# Shaping an antibody Fv against Barstar

The target was Barstar, the barnase inhibitor, from Flavobacterium croceum.

Target sequence: MNKDTIKQALLLNGAKCNTKQELFSYFASKLDFPDYFGNNWDAFEEIINDISYKNVVIFYNLEQCLPNDTENKTILFDILNQYNQDNKIVFYYLNSAF

Starting Fv: VH: QVQLQQSGAELVKPGASVKLSCKASGYIFTFYNIYWVKQRPGQGLEWIGEIFAWNGFANFNEKFKSKATLTVDKSSSTAYMQLSSLTSEDSAVYYCTRMTSEDYWGQGTLVTVSA VL: DIQMTQSPASLSVSVGETVTITCRASENIDNKLAWYQQKQGKSPQLLVYAASNLADGVPSRFSGSGSGTQYSLKINSLQSEDFGSYYCQHQSLFSVTFGGGTKLEIK

A model of the two together, with the target as the first chain:
């Protein structure tokens, strides 16, 4: 990834997403979800597929994202991966070593 | 029990390419980055690059951008590194690792480049 | 990119002595520093993360400290199994940097 792409990227901190509720609130705030967001995976998927971001989105601290919640973490990545047709969502390292 | 099992030693000629593998088990492969690290004999550790197993996004140390190619095969939980245009400077042990607080490293793959 | 300057490059010490290895970052890294041990012929192993947290299973004779740009690894009452090389490491979003290493030789 080049420096210009990184400077323009939206940074999503997985440490703010310890629970499903925190993840929904955090994404709704960072990606400006509409007020009618229903705080469930079906609503999340519908909105994510409708949002157009021209810049790279970097989601980091993934080890702290939904820790010990394999089921919801799989759902999240399934949704984001389907959205990532132009590499708009870039998942960066798990930073548990620091 | 998490394991990163690396492919066996390689003896290759200058100018050739080699593809090293790192098979992950005991965890959800697609949730983590795999990092690659070079160590020449008697020398220190040098980061080559990383790849996120979910989407295959790779990021490299500038020094290695034209030397290394990183890929993953999600169905076999295996990460790959291809090294191209080999020279004697590429003779080293190459490690794969998760670099997480639960530390896991592969056993290393020795690559020897010899005419 | 952030540079990590590690010192000393090598040490010869006796069992039972106390050793301090230092690592200096070219800029503030906010405690995002790890220490690794590599015994001869083996893969590196994490000792310390986030500057001062001992990794699971690491003996309490190891400790990490520091802040800002200056960090240290201390080994109290050195044991014969502690010989090998030690590396500091910093990780940013898209960059991983190791210090040059410290070779610890036991007399």
């Amino acid at each position: 990834m080049n420096k210009d792409t990184i400077k323009q990227a939206l940074l999503l901190n997985g440490a703010k997403c310890n629970t499903k509720q925190e993840l929904f609130s955090y994404f709704a705030s960072k990606l400006d979800f509409p007020d009618y967001f229903g705080n469930n995976w079906d609503a999340f998927e519908e909105i994510i597929n409708d949002i157009s971001y021209k810049n790279v989105v970097i989601f980091y601290n993934l080890e702290q994202c939904l820790p010990n919640d394999t089921e919801n973490k799989t759902i999240l990545f399934d949704i984001l991966n389907q959205y990532n047709q132009d590499n708009k969502i870039v998942f960066y390292y798990l930073n548990s070593a620091f | 029990q998490v394991q990163l099992q690396q492919s066996g030693a390689e003896l290759v000629k200058p100018g050739a390419s080699v593809k090293l593998s790192c098979k992950a088990s005991g965890y959800i492969f697609t949730f983590y980055n795999i990092y690659w690290v070079k160590q020449r004999p008697g020398q220190g550790l040098e980061w080559i690059g990383e790849i996120f197993a979910w989407n295959g996004f790779a990021n490299f140390n500038e020094k290695f951008k034209s030397k290394a190619t990183l890929t993953v095969d999600k169905s076999s939980s295996t990460a790959y590194m291809q090294l191209s245009s080999l020279t004697s400077e590429d003779s080293a042990v190459y490690y794969c690792t998760r670099m997480t607080s639960e530390d896991y490293w592969g056993q290393g793959t020795l690559v020897t480049v010899s005419a | 990119d952030i540079q990590m300057t590690q010192s000393p490059a090598s040490l010869s010490v006796s069992v039972g002595e106390t050793v301090t290895i230092t690592c200096r970052a070219s800029e503030n890294i906010d405690n995002k520093l790890a220490w690794y041990q590599q015994k001869q012929g083996k893969s590196p192993q994490l000792l310390v993360y986030a500057a001062s947290n001992l990794a699971d299973g690491v003996p309490s004779r190891f400790s990490g400290s520091g802040s800002g740009t200056q960090y240290s690894l201390k080994i109290n009452s050195l044991q014969s199994e502690d010989f090998g090389s030690y590396y500091c490491q910093h990780q940013s979003l898209f960059s991983v940097t190791f210090g040059g290493g410290t070779k610890l030789e036991i007399k």

The site included a helical stretch of the target (T70, K73, T74, F77, D78, N81), strand residues (L11, I58, F91 to L94) and residues near both termini. Initially, VH F31 and W54 lay against that helix, while VL L93 and F94 covered a largely hydrophobic patch including target M1, I6, L11 and I58.

Binder residues are marked VH or VL and numbered sequentially along each chain. Each step began from the parent sequence, the best design up to that point. All structures and binding effects described here were predicted by computer, not measured in a laboratory.

## Step 1: VH 54 and VL 32

Pairing W to Y at position 54 of VH with K to E at position 32 of VL was expected to make little difference, so the parent sequence stayed. The tyrosine still rested against target F77 and N81, and traded a hydrogen bond to the F77 backbone for bonds to D78, plausibly an even exchange. VL E32 lost target F98 and only grazed S96.

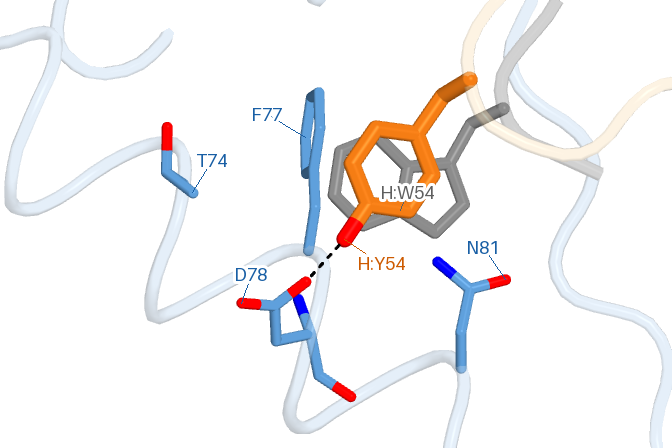
VH W to Y at position 54, with the old side chain gray, the new one orange, and target T74, F77, D78 and N81 blue. In every panel, a dashed line is a polar contact in that particular model; the description keeps to bonds found in a majority of the models.

## Step 2: VH 57 and VL 92

F to G at position 57 of VH, with S to G at position 92 of VL, was expected to hurt. Removing the ring ended its contacts with target M1 and V90, and VH W54 lost its hydrogen bond to the target backbone. VL G92 added only a faint touch on target L94. Lost packing or looser loops may explain the decline.

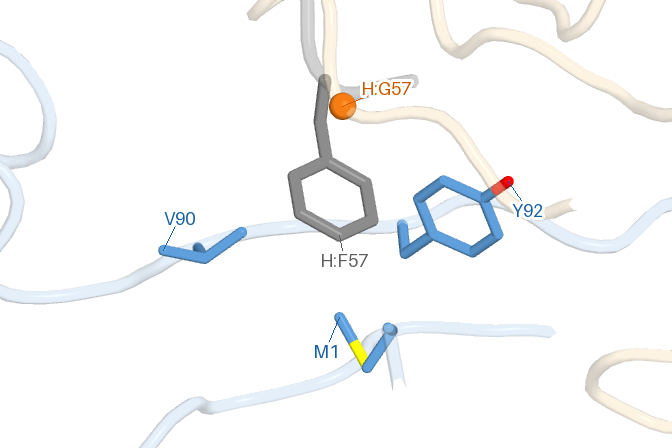
VH F to G at position 57, near target M1, V90 and Y92.

## Step 3: VH 54, VL 32 and VL 93

This step combined W to F at position 54 of VH with K to E at position 32 and L to F at position 93 of VL. The set was expected to help and entered the parent sequence.

VH F54 kept contact with target F77, D78 and N81 without tryptophan's hydrogen bond, and VL E32 stayed against target F98. VL F93 retained target L11 and Y60, gave up Y92, and reached I6, I58 and L94. VH Y32 also gained target E63 and N95. The larger side chain at VL 93 may have filled the hydrophobic patch better, though it was never tested alone.

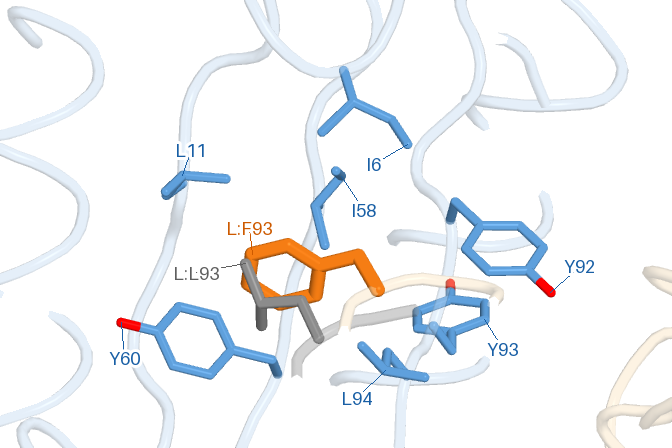
VL L to F at position 93, among target I6, L11, I58, Y60, Y92 and L94.

## Step 4: VH 32, VH 54 and VL 94

Y to F at position 32 and F to Q at position 54 of VH, plus F to Y at position 94 of VL, were expected to hurt greatly. No reliable binding arrangement emerged, leaving the cause uncertain. The mutations removed a ring from beside target F77 and a hydroxyl from the residue touching target E63 and N95, and added a hydroxyl near hydrophobic target M1 and I58.

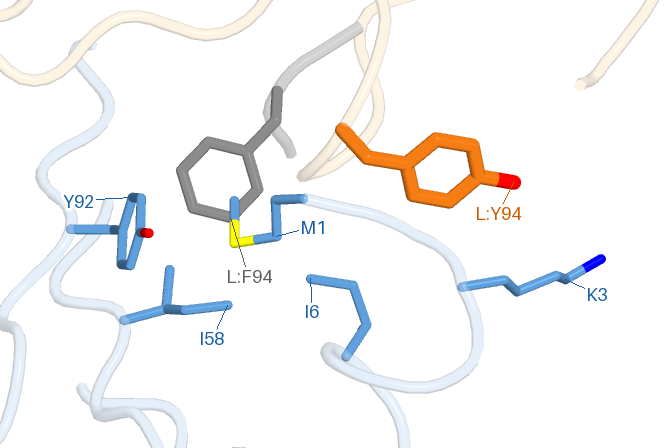
VL F to Y at position 94, with target M1, K3, I6, I58 and Y92.

## Step 5: VH 31 and VL 93

Changing F to E at position 31 of VH and F to Y at position 93 of VL was expected to hurt severely. The complex could not be placed with confidence. In the parent sequence, VH F31 lay on target T70, K73 and F77, and VL F93 sat among mostly aliphatic side chains. Burying a charge or a hydroxyl in those places may have been costly.

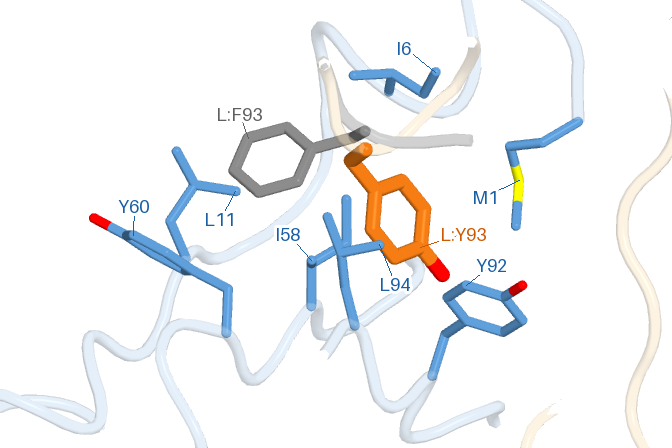
VL F to Y at position 93, overlaid on the parent pose beside target I6, L11, I58, Y60 and L94.

## Step 6: VH 33 and VL 93

N to F at position 33 of VH came with F to D at position 93 of VL, and the pair was expected to hurt badly. There was no dependable structure to inspect. Aspartate probably suited the patch around target I6 and I58 poorly, while phenylalanine may have crowded target Y93 to N95, which VH N33 had only skimmed.

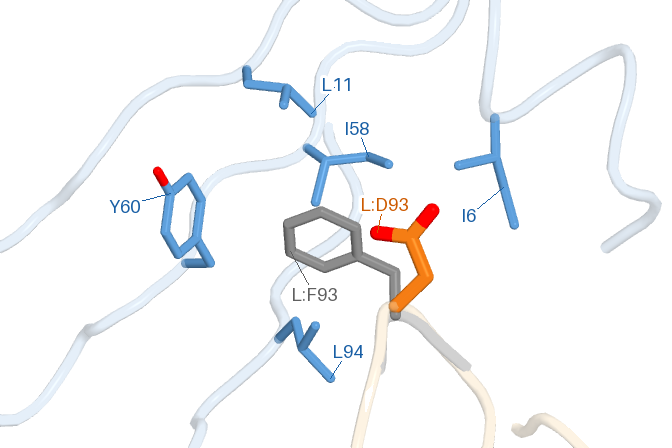
VL F to D at position 93, overlaid on the parent pose with target I6, L11, I58, Y60 and L94.

## Step 7: VH 54

On its own, F to P at position 54 of VH was expected to hurt. Proline kept target N81 but lost F77 and D78, and the binder shifted. VH I28 and F31 left target T70, and new contacts, including VH F52 with target F91, apparently did not compensate. Tryptophan, tyrosine and phenylalanine had all reached target F77, suggesting that an aromatic ring here steadied the binder against the helix.

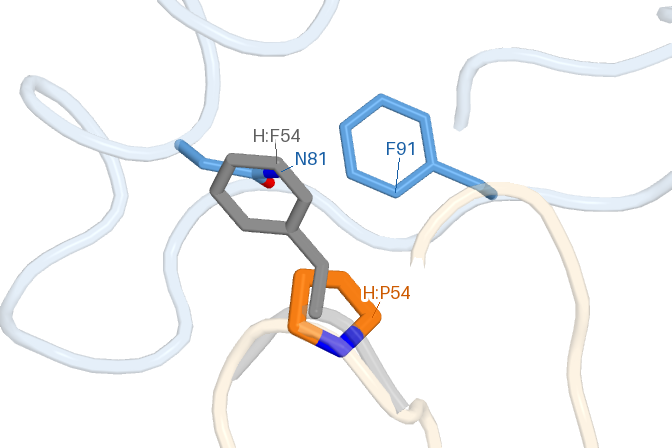
VH F to P at position 54, with the old binder overlaid on the new pose near target N81 and F91.

## Step 8: VH 52

The single mutation F to L at position 52 of VH was expected to hurt. Phenylalanine had bridged target L62, F77 and Y93, whereas leucine met only Y92. Nearby, VH F54 lost target D78. Hydrophobicity alone seemed insufficient without the ring's reach and flat shape.

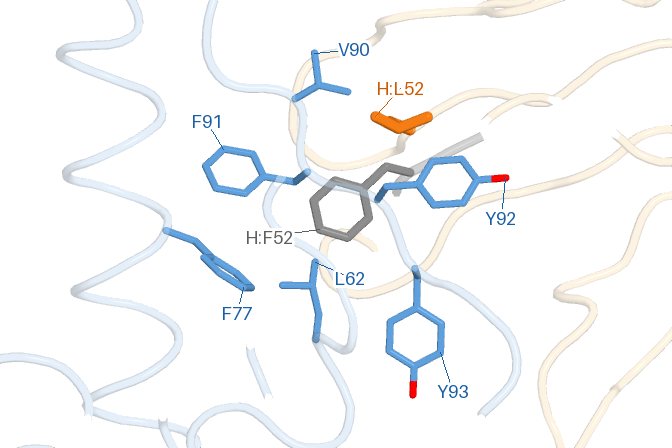
VH F to L at position 52, amid target L62, F77, Y92 and Y93.

## Step 9: VH 31, 33 and 99

In VH, F to Y at position 31, N to L at position 33 and M to W at position 99 were together expected to hurt greatly. The model gave no trustworthy placement. VH N33 and M99 had made only glancing contact along target Y93 to S96, so bulkier replacements may not have fitted, but no single mutation could be blamed.

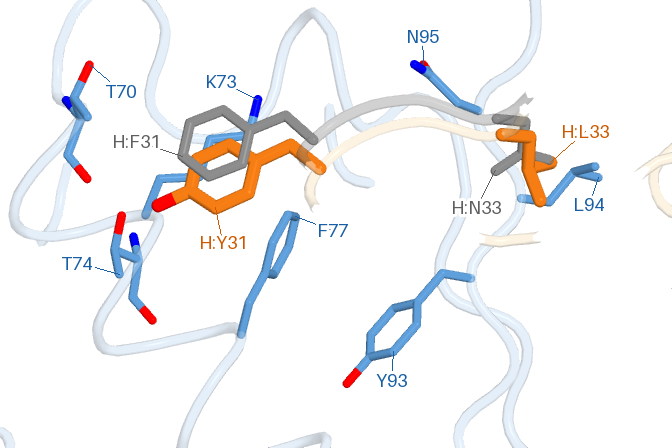
VH F to Y at position 31 and N to L at position 33, overlaid on the parent pose near target T70, K73, F77, Y93 and N95.

## Step 10: VH 31, VH 101 and VL 32

F to T at position 31 and S to N at position 101 of VH accompanied E to W at position 32 of VL. This was expected to hurt sharply, and the binding geometry was unresolved. Threonine probably covered less of the target helix than phenylalanine had, although the other mutations, both adding bulk near target F98, may also have mattered.

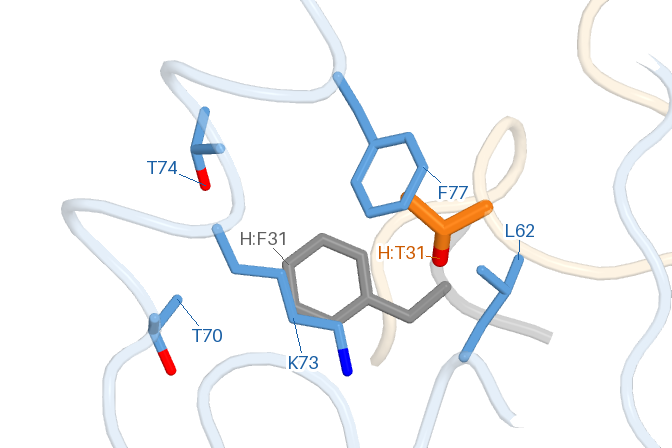
VH F to T at position 31, with target L62, T70, K73, T74 and F77.

## Step 11: VH 31 and 33

F to Y at position 31 and N to Q at position 33, both in VH, were expected to hurt severely despite being conservative. No convincing complex was predicted. An extra hydroxyl by the target helix or a longer amide by target N95 may have exceeded the available room, but there were no contacts to confirm either idea.

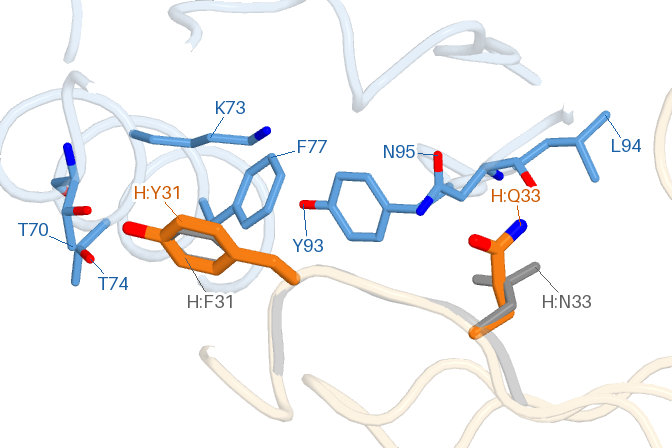
VH F to Y at position 31 and N to Q at position 33, overlaid on the parent pose near target T70, K73, F77, Y93 and N95.

## Step 12: VL 92

S to Y at position 92 of VL was expected to help and was carried forward. Serine had merely brushed target L94, while tyrosine reached I6, plausibly extending the binder's cover of the hydrophobic patch. A salt bridge also appeared between VL E27 and target K3.

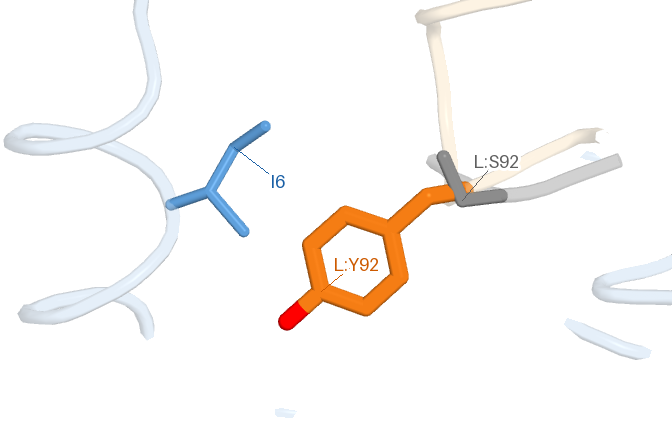
VL S to Y at position 92, beside target I6.

## Step 13: VH 55

The mutation N to Q at position 55 of VH was expected to hurt. Asparagine had lightly touched target N81 and Y93, and the longer glutamine settled against Y93 alone. These contacts did not clearly explain the loss.

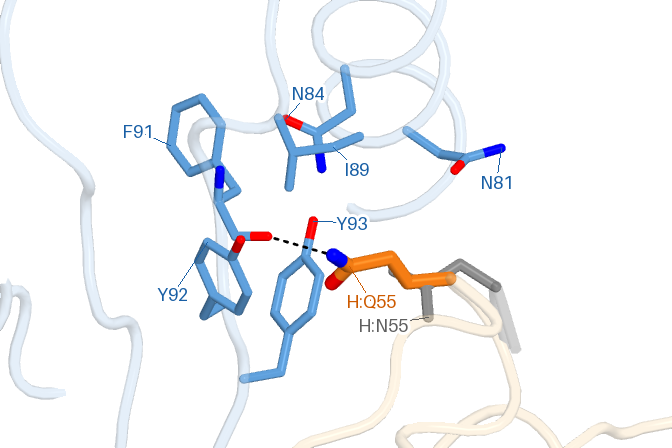
VH N to Q at position 55, near target N81, N84, F91 and Y93.

## Step 14: VH 59 and 100

Together, N to F at position 59 and T to G at position 100 of VH were expected to help, and both joined the parent sequence. The new ring turned marginal contact with target M1 and Y92 into steady packing, as suits a methionine and an aromatic partner. Neighboring VH F57 also gained target Y92.

Glycine gave up threonine's packing against target E63 and N95. Hydrogen bonds to N95 rearranged, with the VH M99 backbone gaining one as bonds from VH F31 and N33 were lost, and VH F31 reached target T74. The benefit could have come from the ring, the rearranged loop or both.

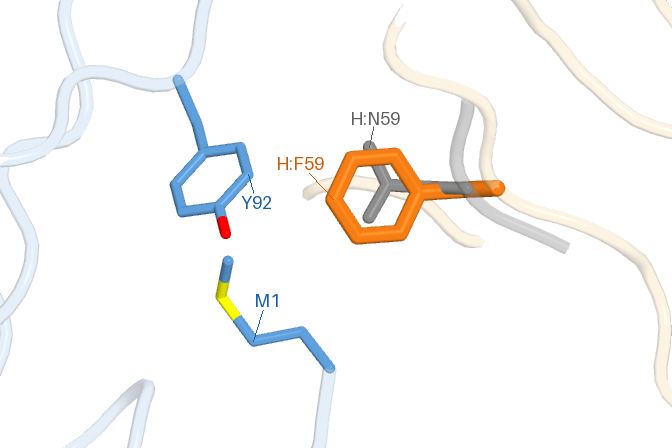
VH N to F at position 59, with target M1 and Y92.

## Step 15: VH 52, VL 93 and VL 94

Combining F to K at position 52 of VH with F to I at position 93 and F to P at position 94 of VL was expected to hurt greatly. The binder could no longer be positioned reliably. The lost rings had covered target L62, F77 and Y93 from VH, and M1, I6, I58 and Y92 from VL, so both chains probably lost hydrophobic support.

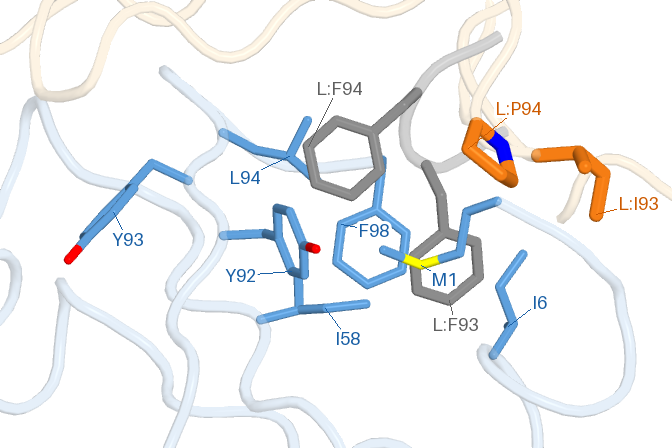
VL F to I at position 93 and F to P at position 94, overlaid on the parent pose with target M1, I6, I58, Y92 and F98.

## Step 16: VH 31 and 52

F to M at position 31 with F to H at position 52, both in VH, was expected to hurt. Methionine kept target K73, T74 and F77 but lost T70, and the smaller, more polar histidine kept only Y93. VH F54 also lost target F77 and D78. New hydrogen bonds to target K73 and E63 apparently could not replace that packing.

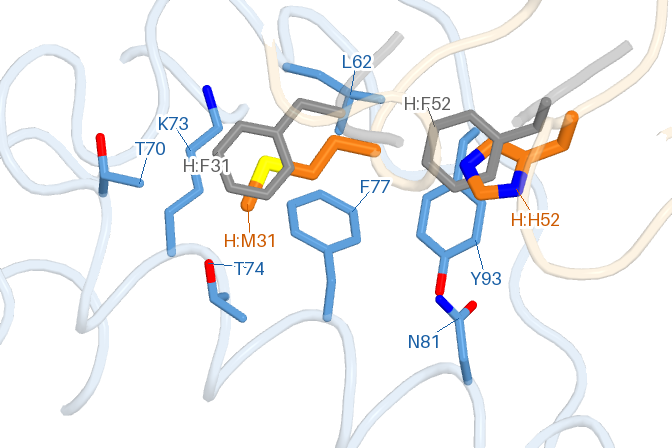
VH F to M at position 31 and F to H at position 52, with target L62, T70, K73, T74, F77 and Y93.

## What the predictions favored

The best design came from step 14 and was predicted to bind far better than the start. It carried VH F54, F59 and G100 with VL E32, Y92 and F93.

Final Fv: VH: QVQLQQSGAELVKPGASVKLSCKASGYIFTFYNIYWVKQRPGQGLEWIGEIFAFNGFAFFNEKFKSKATLTVDKSSSTAYMQLSSLTSEDSAVYYCTRMGSEDYWGQGTLVTVSA VL: DIQMTQSPASLSVSVGETVTITCRASENIDNELAWYQQKQGKSPQLLVYAASNLADGVPSRFSGSGSGTQYSLKINSLQSEDFGSYYCQHQYFFSVTFGGGTKLEIK

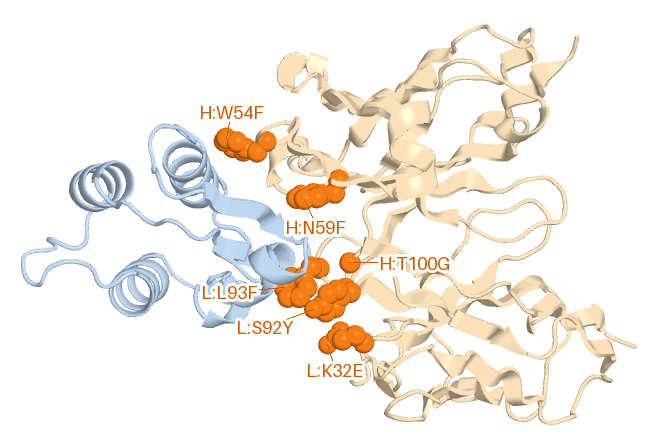
The final complex, with the target pale blue, the binder pale orange and the mutated side chains as orange spheres.

The predictions favored aromatic cover of two surfaces. VH F31, F52 and F54 gathered around target F77, with position 54 also accepting tryptophan or tyrosine. VL F93 and F94, joined by VH F57 and F59, covered the region of target M1, I6, I58 and Y92. Tyrosine was favored over serine at VL 92, although its contact with target I6 was not evident in the final complex.

Short polar side chains supplied hydrogen bonds: VH N33 to target N95 and the Y93 backbone, VH N55 to target N81, and VH S101 to target E63. The predictions favored keeping these small and keeping the central phenylalanines. They argued against leucine at VH 52, proline at VH 54 and glutamine at VH 55. On the less direct evidence of combined mutations, they also argued against extra bulk at VH 33 and against charges or hydroxyls at VH 31, VL 93 and VL 94.